# Designing a minibinder for Cys-tRNA(Pro)/Cys-tRNA(Cys) deacylase

Target deacylase: MNTSKTNAMRILDKAHIPYTIIEYDNKDGKIHGNAVAVKINKPPEMVFKTLVTQSKDNLFIFVIPVGAELDLKKAAKAAGEKKLELLPVNELQKWTGYIRGGCSPIGMKKLYPTFIDQDAMSLETMIVSAGKIGMQVELSPSQLVEVTRAISTSLVHDTESVDDHGDTI

Starting binder, 66 residues: QEDAFRRFYVFMWRFARKNPNQRDDALPFIQRFARLLNQAPSEERDRELAELAKEFLRKYLGLDDQ

The predicted pose of the binder on its target:
Amino acid sequence: MNTSKTNAMRILDKAHIPYTIIEYDNKDGKIHGNAVAVKINKPPEMVFKTLVTQSKDNLFIFVIPVGAELDLKKAAKAAGEKKLELLPVNELQKWTGYIRGGCSPIGMKKLYPTFIDQDAMSLETMIVSAGKIGMQVELSPSQLVEVTRAISTSLVHDTESVDDHGDTI
Amino acid sequence: QEDAFRRFYVFMWRFARKNPNQRDDALPFIQRFARLLNQAPSEERDRELAELAKEFLRKYLGLDDQ
Repeated sequence: MNTSKTNAMRILDKAHIPYTIIEYDNKDGKIHGNAVAVKINKPPEMVFKTLVTQSKDNLFIFVIPVGAELDLKKAAKAAGEKKLELLPVNELQKWTGYIRGGCSPIGMKKLYPTFIDQDAMSLETMIVSAGKIGMQVELSPSQLVEVTRAISTSLVHDTESVDDHGDTI
Repeated sequence: QEDAFRRFYVFMWRFARKNPNQRDDALPFIQRFARLLNQAPSEERDRELAELAKEFLRKYLGLDDQ
């Protein structure tokens, strides 16, 4: 394999966790969310983004589907905080070692509590950043939970009771 | 109850981050605690969580089981 191993990949190797590398072309600058799912030809429900939040000087990591939005109230409850806010993008590298579009839940620069949306646990495999823009890893959700020492819980906004196309509430 | 266990989980992460000399010993506690939290709630699970929390406090904070 000629691809350079990221810190996330080295951690997975050391833990003997099997994973598949999926690369995509990032030259067009489309490196976020559903664009990644389209480029790698995977359902958005299998592709997860890593969001970093803060409360005072504490950081909390949330892994949710790329097409979903983090419910900050659910996130705060999970973390045992009164309130959380998203970490500004320009702070991301300083505290995690990763940059926007390449933020992995695996192998962050410092230790932070990690929470994974419970919908991940119904999948056979899930896809997260390998820690480098243009690189994803596909692996078992239960093994991601183990290697990150995460807990799984409900983290995303409930969809409205009817589909978005017909719902006027 | 569940909120208290989640707060303790977060506390253990904070402890490990702020105490690098004890980090390697603390991470397995965090993993064991997370595994229990990921199980369906039960009286047995909650008892195990409480015992693990007491063990952590005794070992790292000197809180004896009086």

Helix 1 of the binder lies across target Ala78 to Gly80, Phe60 and Leu111 to Phe115. Helix 2 meets target Leu111, Glu146 and Arg149 to Ser152. All structures and outcomes here are model predictions, not experimental results. Mutations are always in the binder, and each design is built from, and compared with, the best design so far.

## Helix 2 and its neighbors

Q: What happens with Ile30 to Gln, Gln31 to Glu, Arg35 to His and Asn38 to His?

A: The design ranks far worse, with no reliable binding pose. The original residues contact target Glu146, Arg149 and the backbone of Ala150 and Ser152. Adding an acid near Glu146 while removing its salt-bridge partner, Arg35, may be costly.

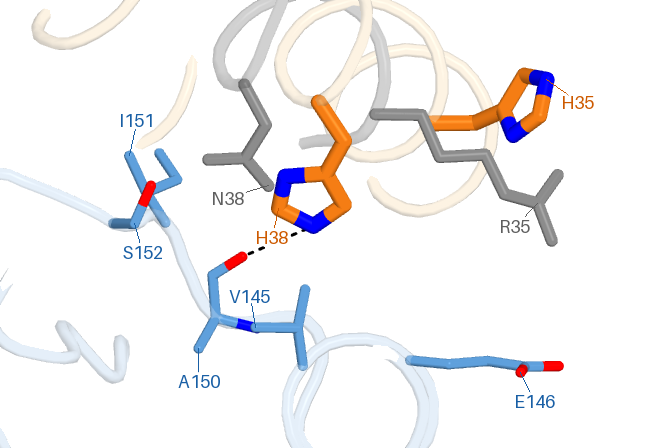
Asn38 to His and Arg35 to His near Glu146, Ala150 and Ser152, with old side chains gray, new ones orange and target residues blue. Each close-up shows one of several predicted models, with close polar atoms joined by dashes; a bond that most other predictions lack is treated as absent in the text.

Q: What about Arg17 to Tyr, Leu27 to Ala and Asn38 to Gln?

A: Predicted affinity is much lower, and placement is again uncertain. Shortening Leu27 may sacrifice packing on target Leu111 and Arg149, while the longer Gln38 may miss the backbone that Asn38 reaches.

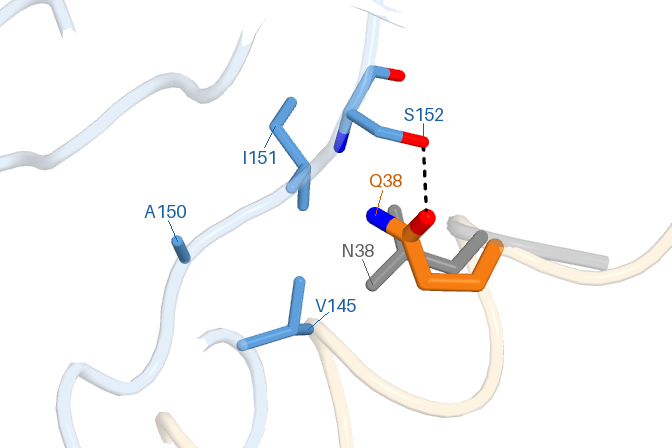
Asn38 to Gln beside target Ala150, Ile151 and Ser152.

Q: How do Val10 to Leu, Arg17 to Tyr and Asn38 to Tyr fare?

A: The calculation strongly disfavors them and finds no dependable pose. Hydrogen bonds from Arg17 to target Asn58 and from Asn38 to the target backbone are at stake, as is Val10's nonpolar packing, but the effects cannot be separated.

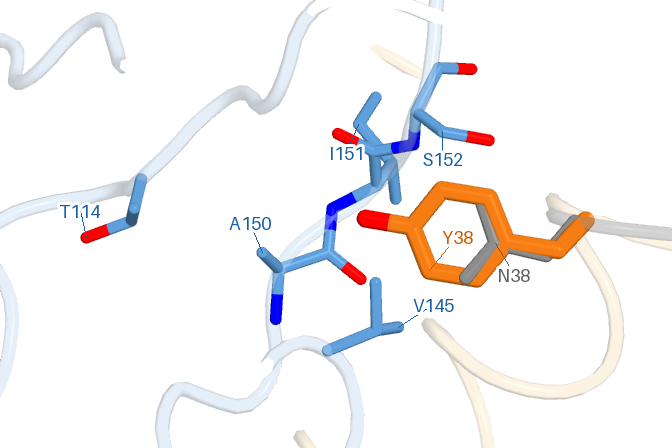
Asn38 to Tyr, laid onto the earlier pose, near target Ala150 to Ser152.

## Along helix 1

Q: What follows from Arg6 to Tyr, Arg14 to His and Arg35 to Lys?

A: A much weaker binder is expected. The pose changes: position 6 leaves target Ala78 and Ile151 for His32, Asn34, Ala35 and Val38, and neither His14 nor Lys35 keeps a steady contact.

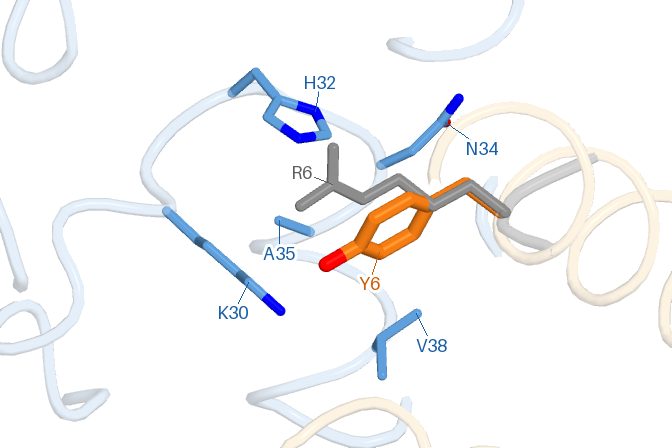
Arg6 to Tyr near target His32, Asn34 and Val38, with the old binder laid onto the new pose.

Q: What does Arg6 to His do alone?

A: It is predicted to be strongly deleterious, leaving no trustworthy pose. Arginine's long, flexible, charged side chain apparently suits the surface at target Ala78 and Ile151 better than a short ring does.

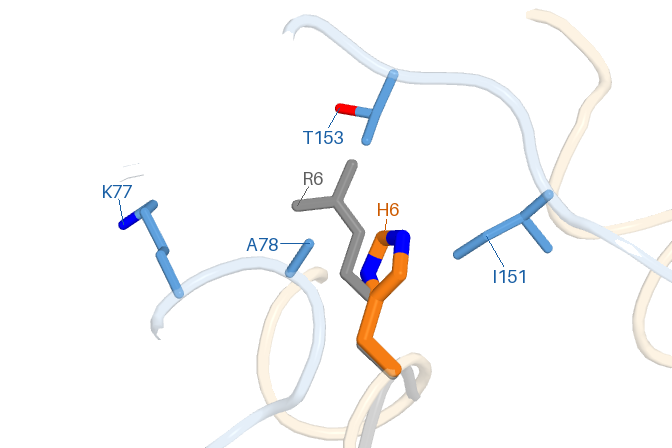
Arg6 to His, laid onto the earlier pose, near target Ala78 and Ile151.

Q: And Tyr9 to Ile?

A: This is predicted to be roughly neutral. Ile9 gives up packing on target Phe115 and hydrogen bonds to the Thr114 and Arg149 backbone, but still touches Ile151. Nonpolar contact there may be enough.

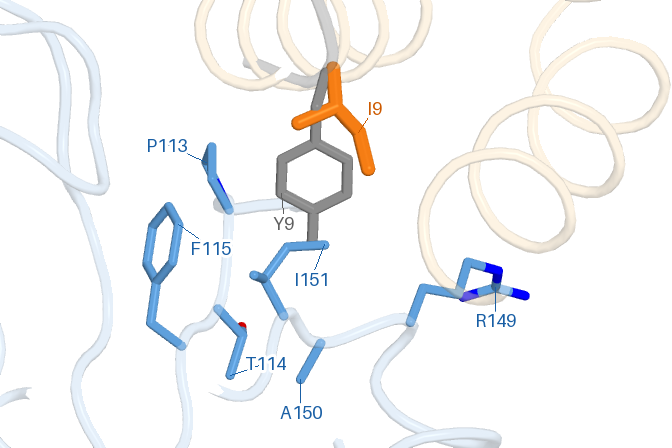
Tyr9 to Ile among target Thr114, Phe115, Arg149 and Ile151.

Q: Where does Arg17 to Asn lead?

A: It ranks better and is carried forward. Arg17 hydrogen-bonds to target Asn58 and rests on Leu111 and Tyr112, whereas Asn17 bonds to the Leu111 backbone. A short amide plausibly fits this loop with less flexibility to lose, although binder Arg6 and Tyr9 give up some contact.

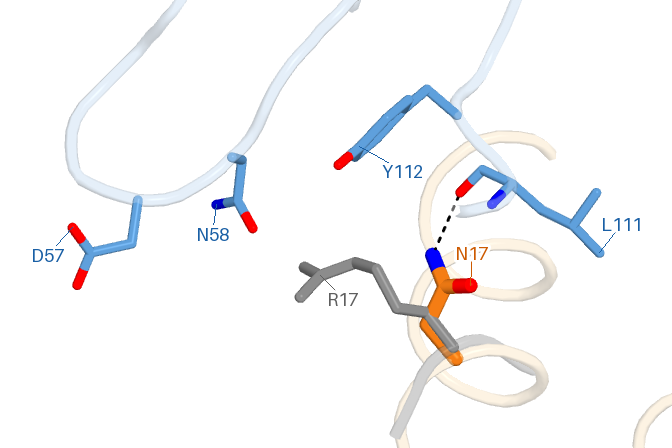
Arg17 to Asn near target Asn58, Leu111 and Tyr112.

## The rim of the interface

Q: What comes of Asp3 to Arg, Arg23 to Gln and Gln31 to Ser?

A: Predicted affinity is higher, and all three are kept. Ser31 trades hydrogen bonds with target Glu146 for one with Arg149. Gln23 still rests on Leu111, and Arg3 only grazes Gly80 to Lys82. Binder Arg6 and Leu27 also gain hydrogen bonds, so the credit cannot be assigned.

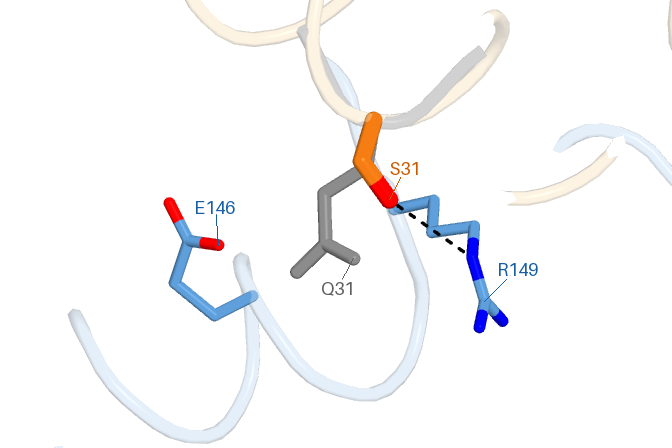
Gln31 to Ser beside target Glu146 and Arg149.

Q: Does Gln39 to Leu matter?

A: The ranking is about the same. Neither side chain at this loop position steadily touches the target.

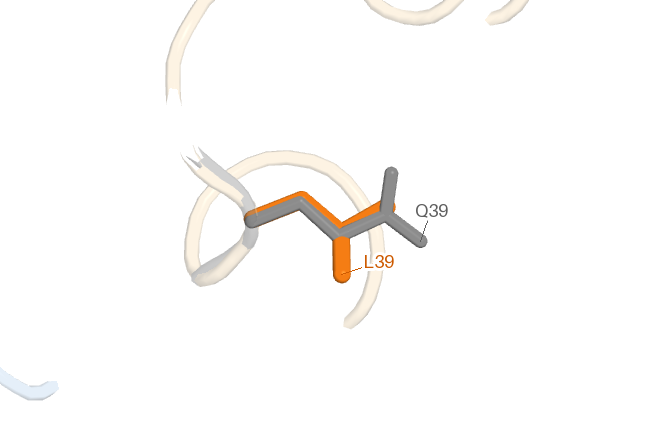
Gln39 to Leu, with no target residue close enough to draw.

## The target-facing side of helix 1

Q: How do Trp13 to Gln, Leu52 to Ala and Tyr60 to Phe compare?

A: They rank far worse. Gln13 hydrogen-bonds to the target Arg149 backbone but abandons Leu111, Tyr112 and Pro113. Losing that nonpolar cover is a likely cost, though the helix 3 mutations, away from the target, could affect the fold.

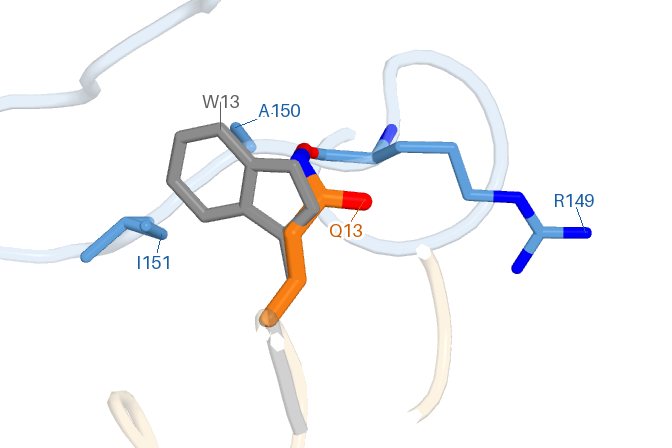
Trp13 to Gln near target Arg149 to Ile151, with the old binder laid onto the new pose.

Q: What about Arg6 to Gly, Arg7 to Ile and Trp13 to Asp?

A: Binding is predicted to be much weaker. Both arginines' hydrogen bonds, to the backbone of target Ala78 and Gly80, disappear. Asp13 still reaches Leu111 to Pro113 and bonds to the Tyr112 backbone, but puts a charge against a largely nonpolar patch.

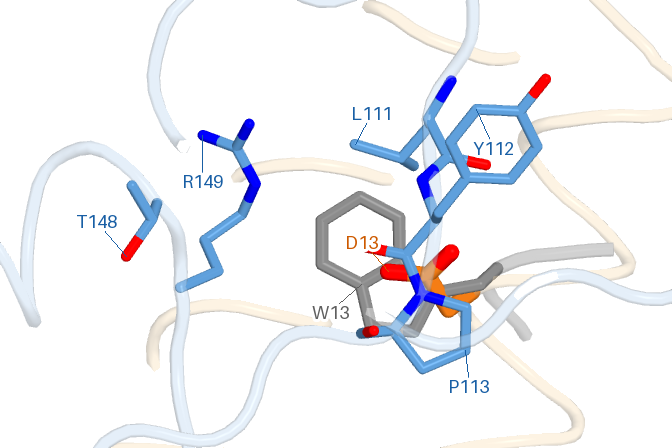
Trp13 to Asp beside target Leu111, Tyr112 and Pro113.

Q: What results from Arg6 to Trp, Val10 to Ile, Leu27 to Ala and Arg35 to Leu?

A: The set is strongly disfavored by the calculation. Trp6 and Ile10 touch more of the target, including Phe115. However, the Ala78 hydrogen bond, Leu27's packing on Arg149 and the Glu146 salt bridge are lost, and the added bulk apparently does not compensate.

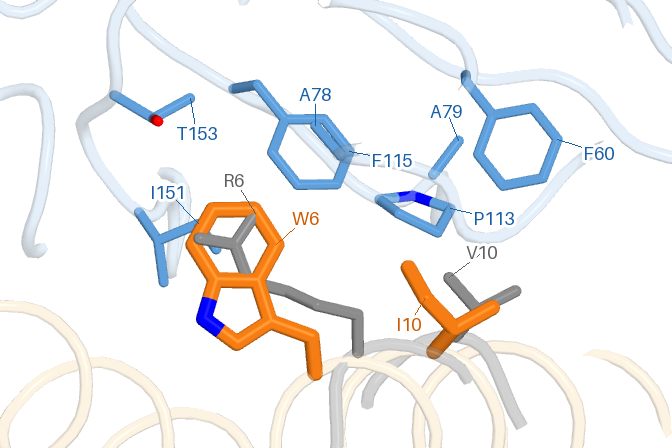
Arg6 to Trp and Val10 to Ile near target Phe60, Ala78, Phe115 and Ile151.

Q: What does Arg6 to Tyr do alone?

A: Predicted affinity falls sharply. The ring packs against target Ala78, Phe115 and Ile151 but lacks the hydrogen bond to Ala78, and binder Arg7 stops packing on Gly80. Arginine's reach and polar tip seem more useful here than extra packing.

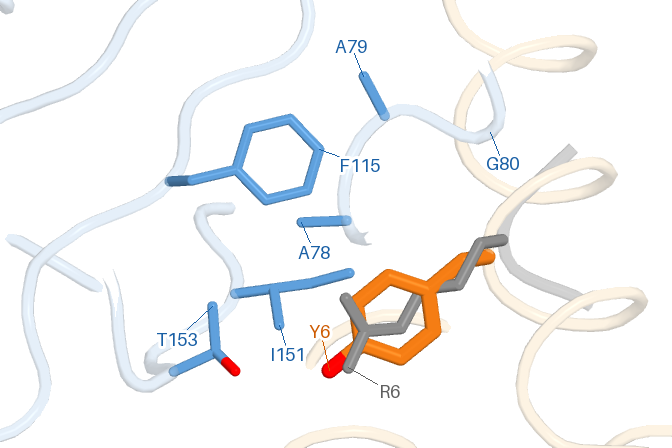
Arg6 to Tyr among target Ala78, Phe115 and Ile151.

Q: How do Arg3 to Lys, Tyr9 to Arg, Trp13 to Ile and Arg14 to Pro fare?

A: A far weaker binder is expected. The pose shifts, with Arg9 leaving target Phe115 and Ile151 for a salt bridge with Glu81. Ile13 touches only Leu111, and binder Arg6 and Arg7 lose their footing. Pro14 drops the Asn58 contact and may distort the helix.

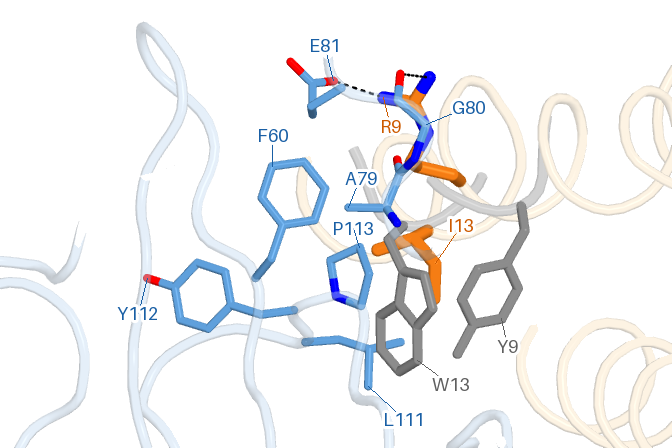
Tyr9 to Arg and Trp13 to Ile near target Phe60, Glu81 and Leu111.

Q: And Arg3 to Lys, Trp13 to Ile, Pro28 to Glu and Glu43 to Ala?

A: These are predicted to be beneficial, and all are carried forward. Ile13 covers target Leu111 to Pro113, giving up Arg149, while binder Tyr9 gains contact with Pro113 and Thr114. The smaller side chain may let the helix settle. Lys3 only brushes Gly80, and Glu28 and Ala43 make no steady contact, though removing a helical proline could also help.

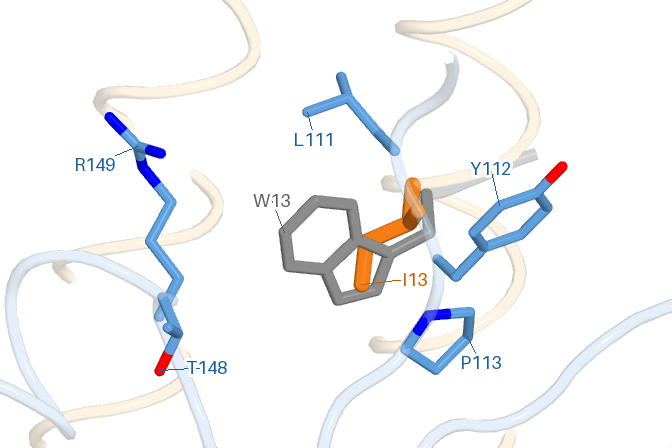
Trp13 to Ile beside target Leu111, Tyr112, Pro113 and Arg149.

## Around binder positions 10 and 27

Q: What happens with Val10 to Ala, Phe11 to Ala, Arg14 to Ala and Phe29 to Arg?

A: Predicted affinity is about unchanged. Ala10 hardly reaches target Phe60 and Pro113, and Ala14 loses the bonds to Asn58 and Glu81, so these contacts look dispensable here. Positions 11 and 29 stay off the target.

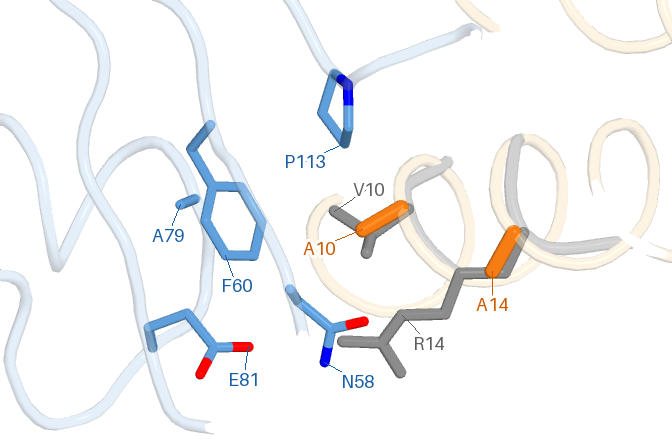
Val10 to Ala and Arg14 to Ala near target Asn58, Phe60, Glu81 and Pro113.

Q: What does Lys3 to Arg change?

A: It is predicted to be neutral. Arg3 adds a hydrogen bond to the target Gly80 backbone, which may be too exposed to water to contribute much.

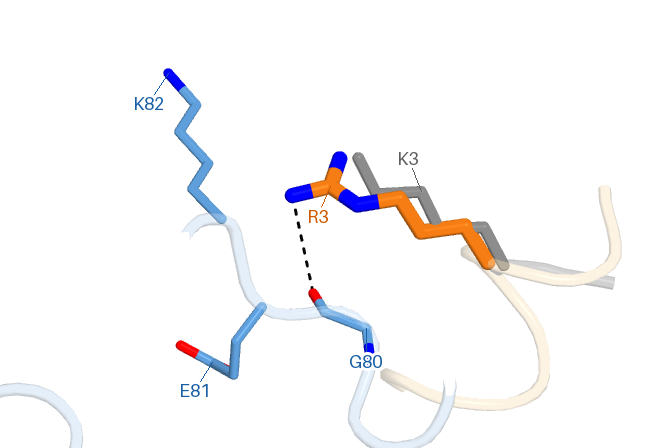
Lys3 to Arg beside target Gly80, Glu81 and Lys82.

Q: What about Lys3 to Leu, Val10 to Ile, Leu27 to Ile and Leu37 to Ser?

A: The design ranks about level and is not kept. Ile10 adds contact with target Ala79, Ile27 retains packing on Leu111 and Arg149, and Ser37 still touches Ile151. Leu3 remains peripheral, so the packing is largely preserved.

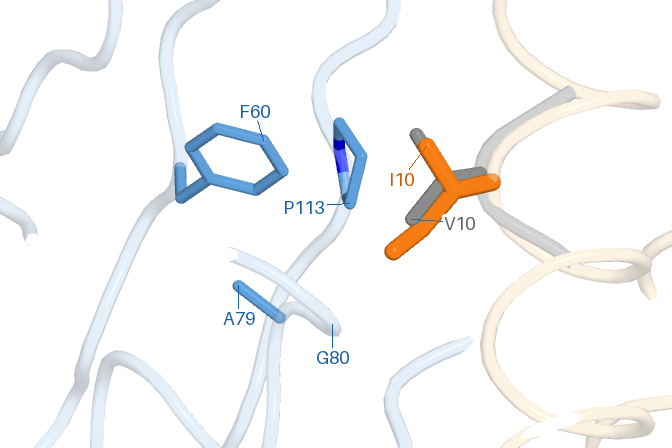
Val10 to Ile among target Phe60, Ala79 and Pro113.

Q: How do Tyr9 to Glu, Arg14 to Tyr, Ala16 to Ile and Leu27 to Ser compare?

A: They are predicted to be strongly deleterious. Glu9 retains only target Ile151, and Ser27 no longer packs on Leu111 or Arg149. Tyr14 and Ile16 gain contacts, at Pro113 and Leu111 respectively, but these probably cannot offset polar groups replacing nonpolar packing.

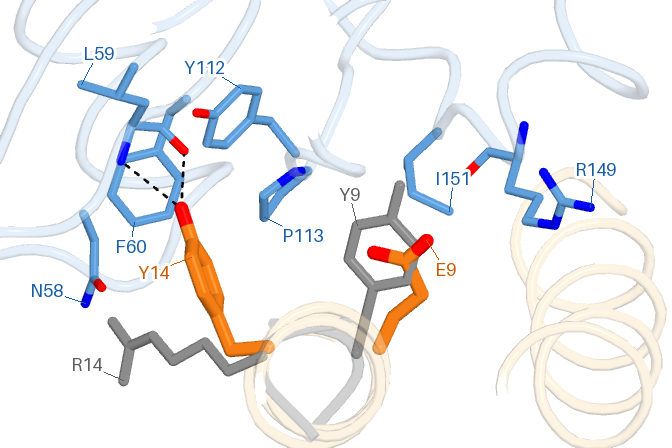
Tyr9 to Glu and Arg14 to Tyr near target Asn58, Pro113 and Ile151.

## The whole interface

The best design overall ranks far better than the start and has a confidently predicted interface. It carries Asp3 to Lys, Trp13 to Ile, Arg17 to Asn, Arg23 to Gln, Pro28 to Glu, Gln31 to Ser and Glu43 to Ala.

Final binder: QEKAFRRFYVFMIRFANKNPNQQDDALEFISRFARLLNQAPSAERDRELAELAKEFLRKYLGLDDQ

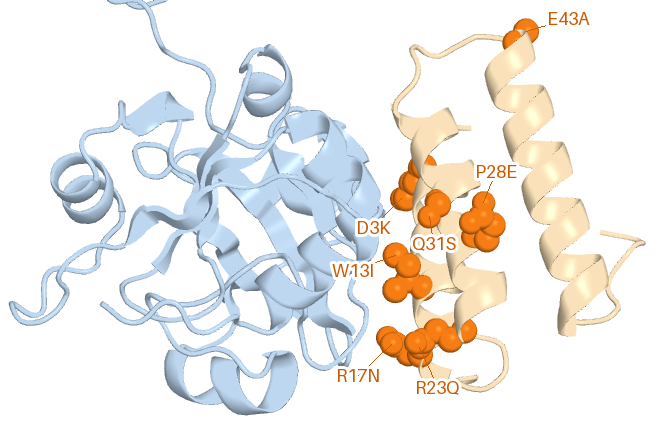
The final complex, with the target pale blue, the binder pale orange and side chains that differ from the start as orange spheres.

The clearest predicted preferences, each backed by single mutations, are Arg at binder position 6, against target Ala78, and Asn at 17, against the Leu111 backbone. The predictions also favor hydrophobic side chains at positions 9, 13 and 27, covering target Leu111 to Phe115, Arg149 and Ile151: Tyr or Ile at 9, Ile at 13, and Leu or Ile at 27.

With less certainty, since these positions change only in groups, the predictions favor Ser31 beside target Arg149, Arg35 beside Glu146 and Asn38 along the Ala150 to Ser152 backbone. Binder positions 3, 10, 14 and 39 tolerate some variation. The calculations argue against rings at 6 and, more tentatively, against polar or charged replacements at 9 and 13, short side chains at 27 and proline within helix 1.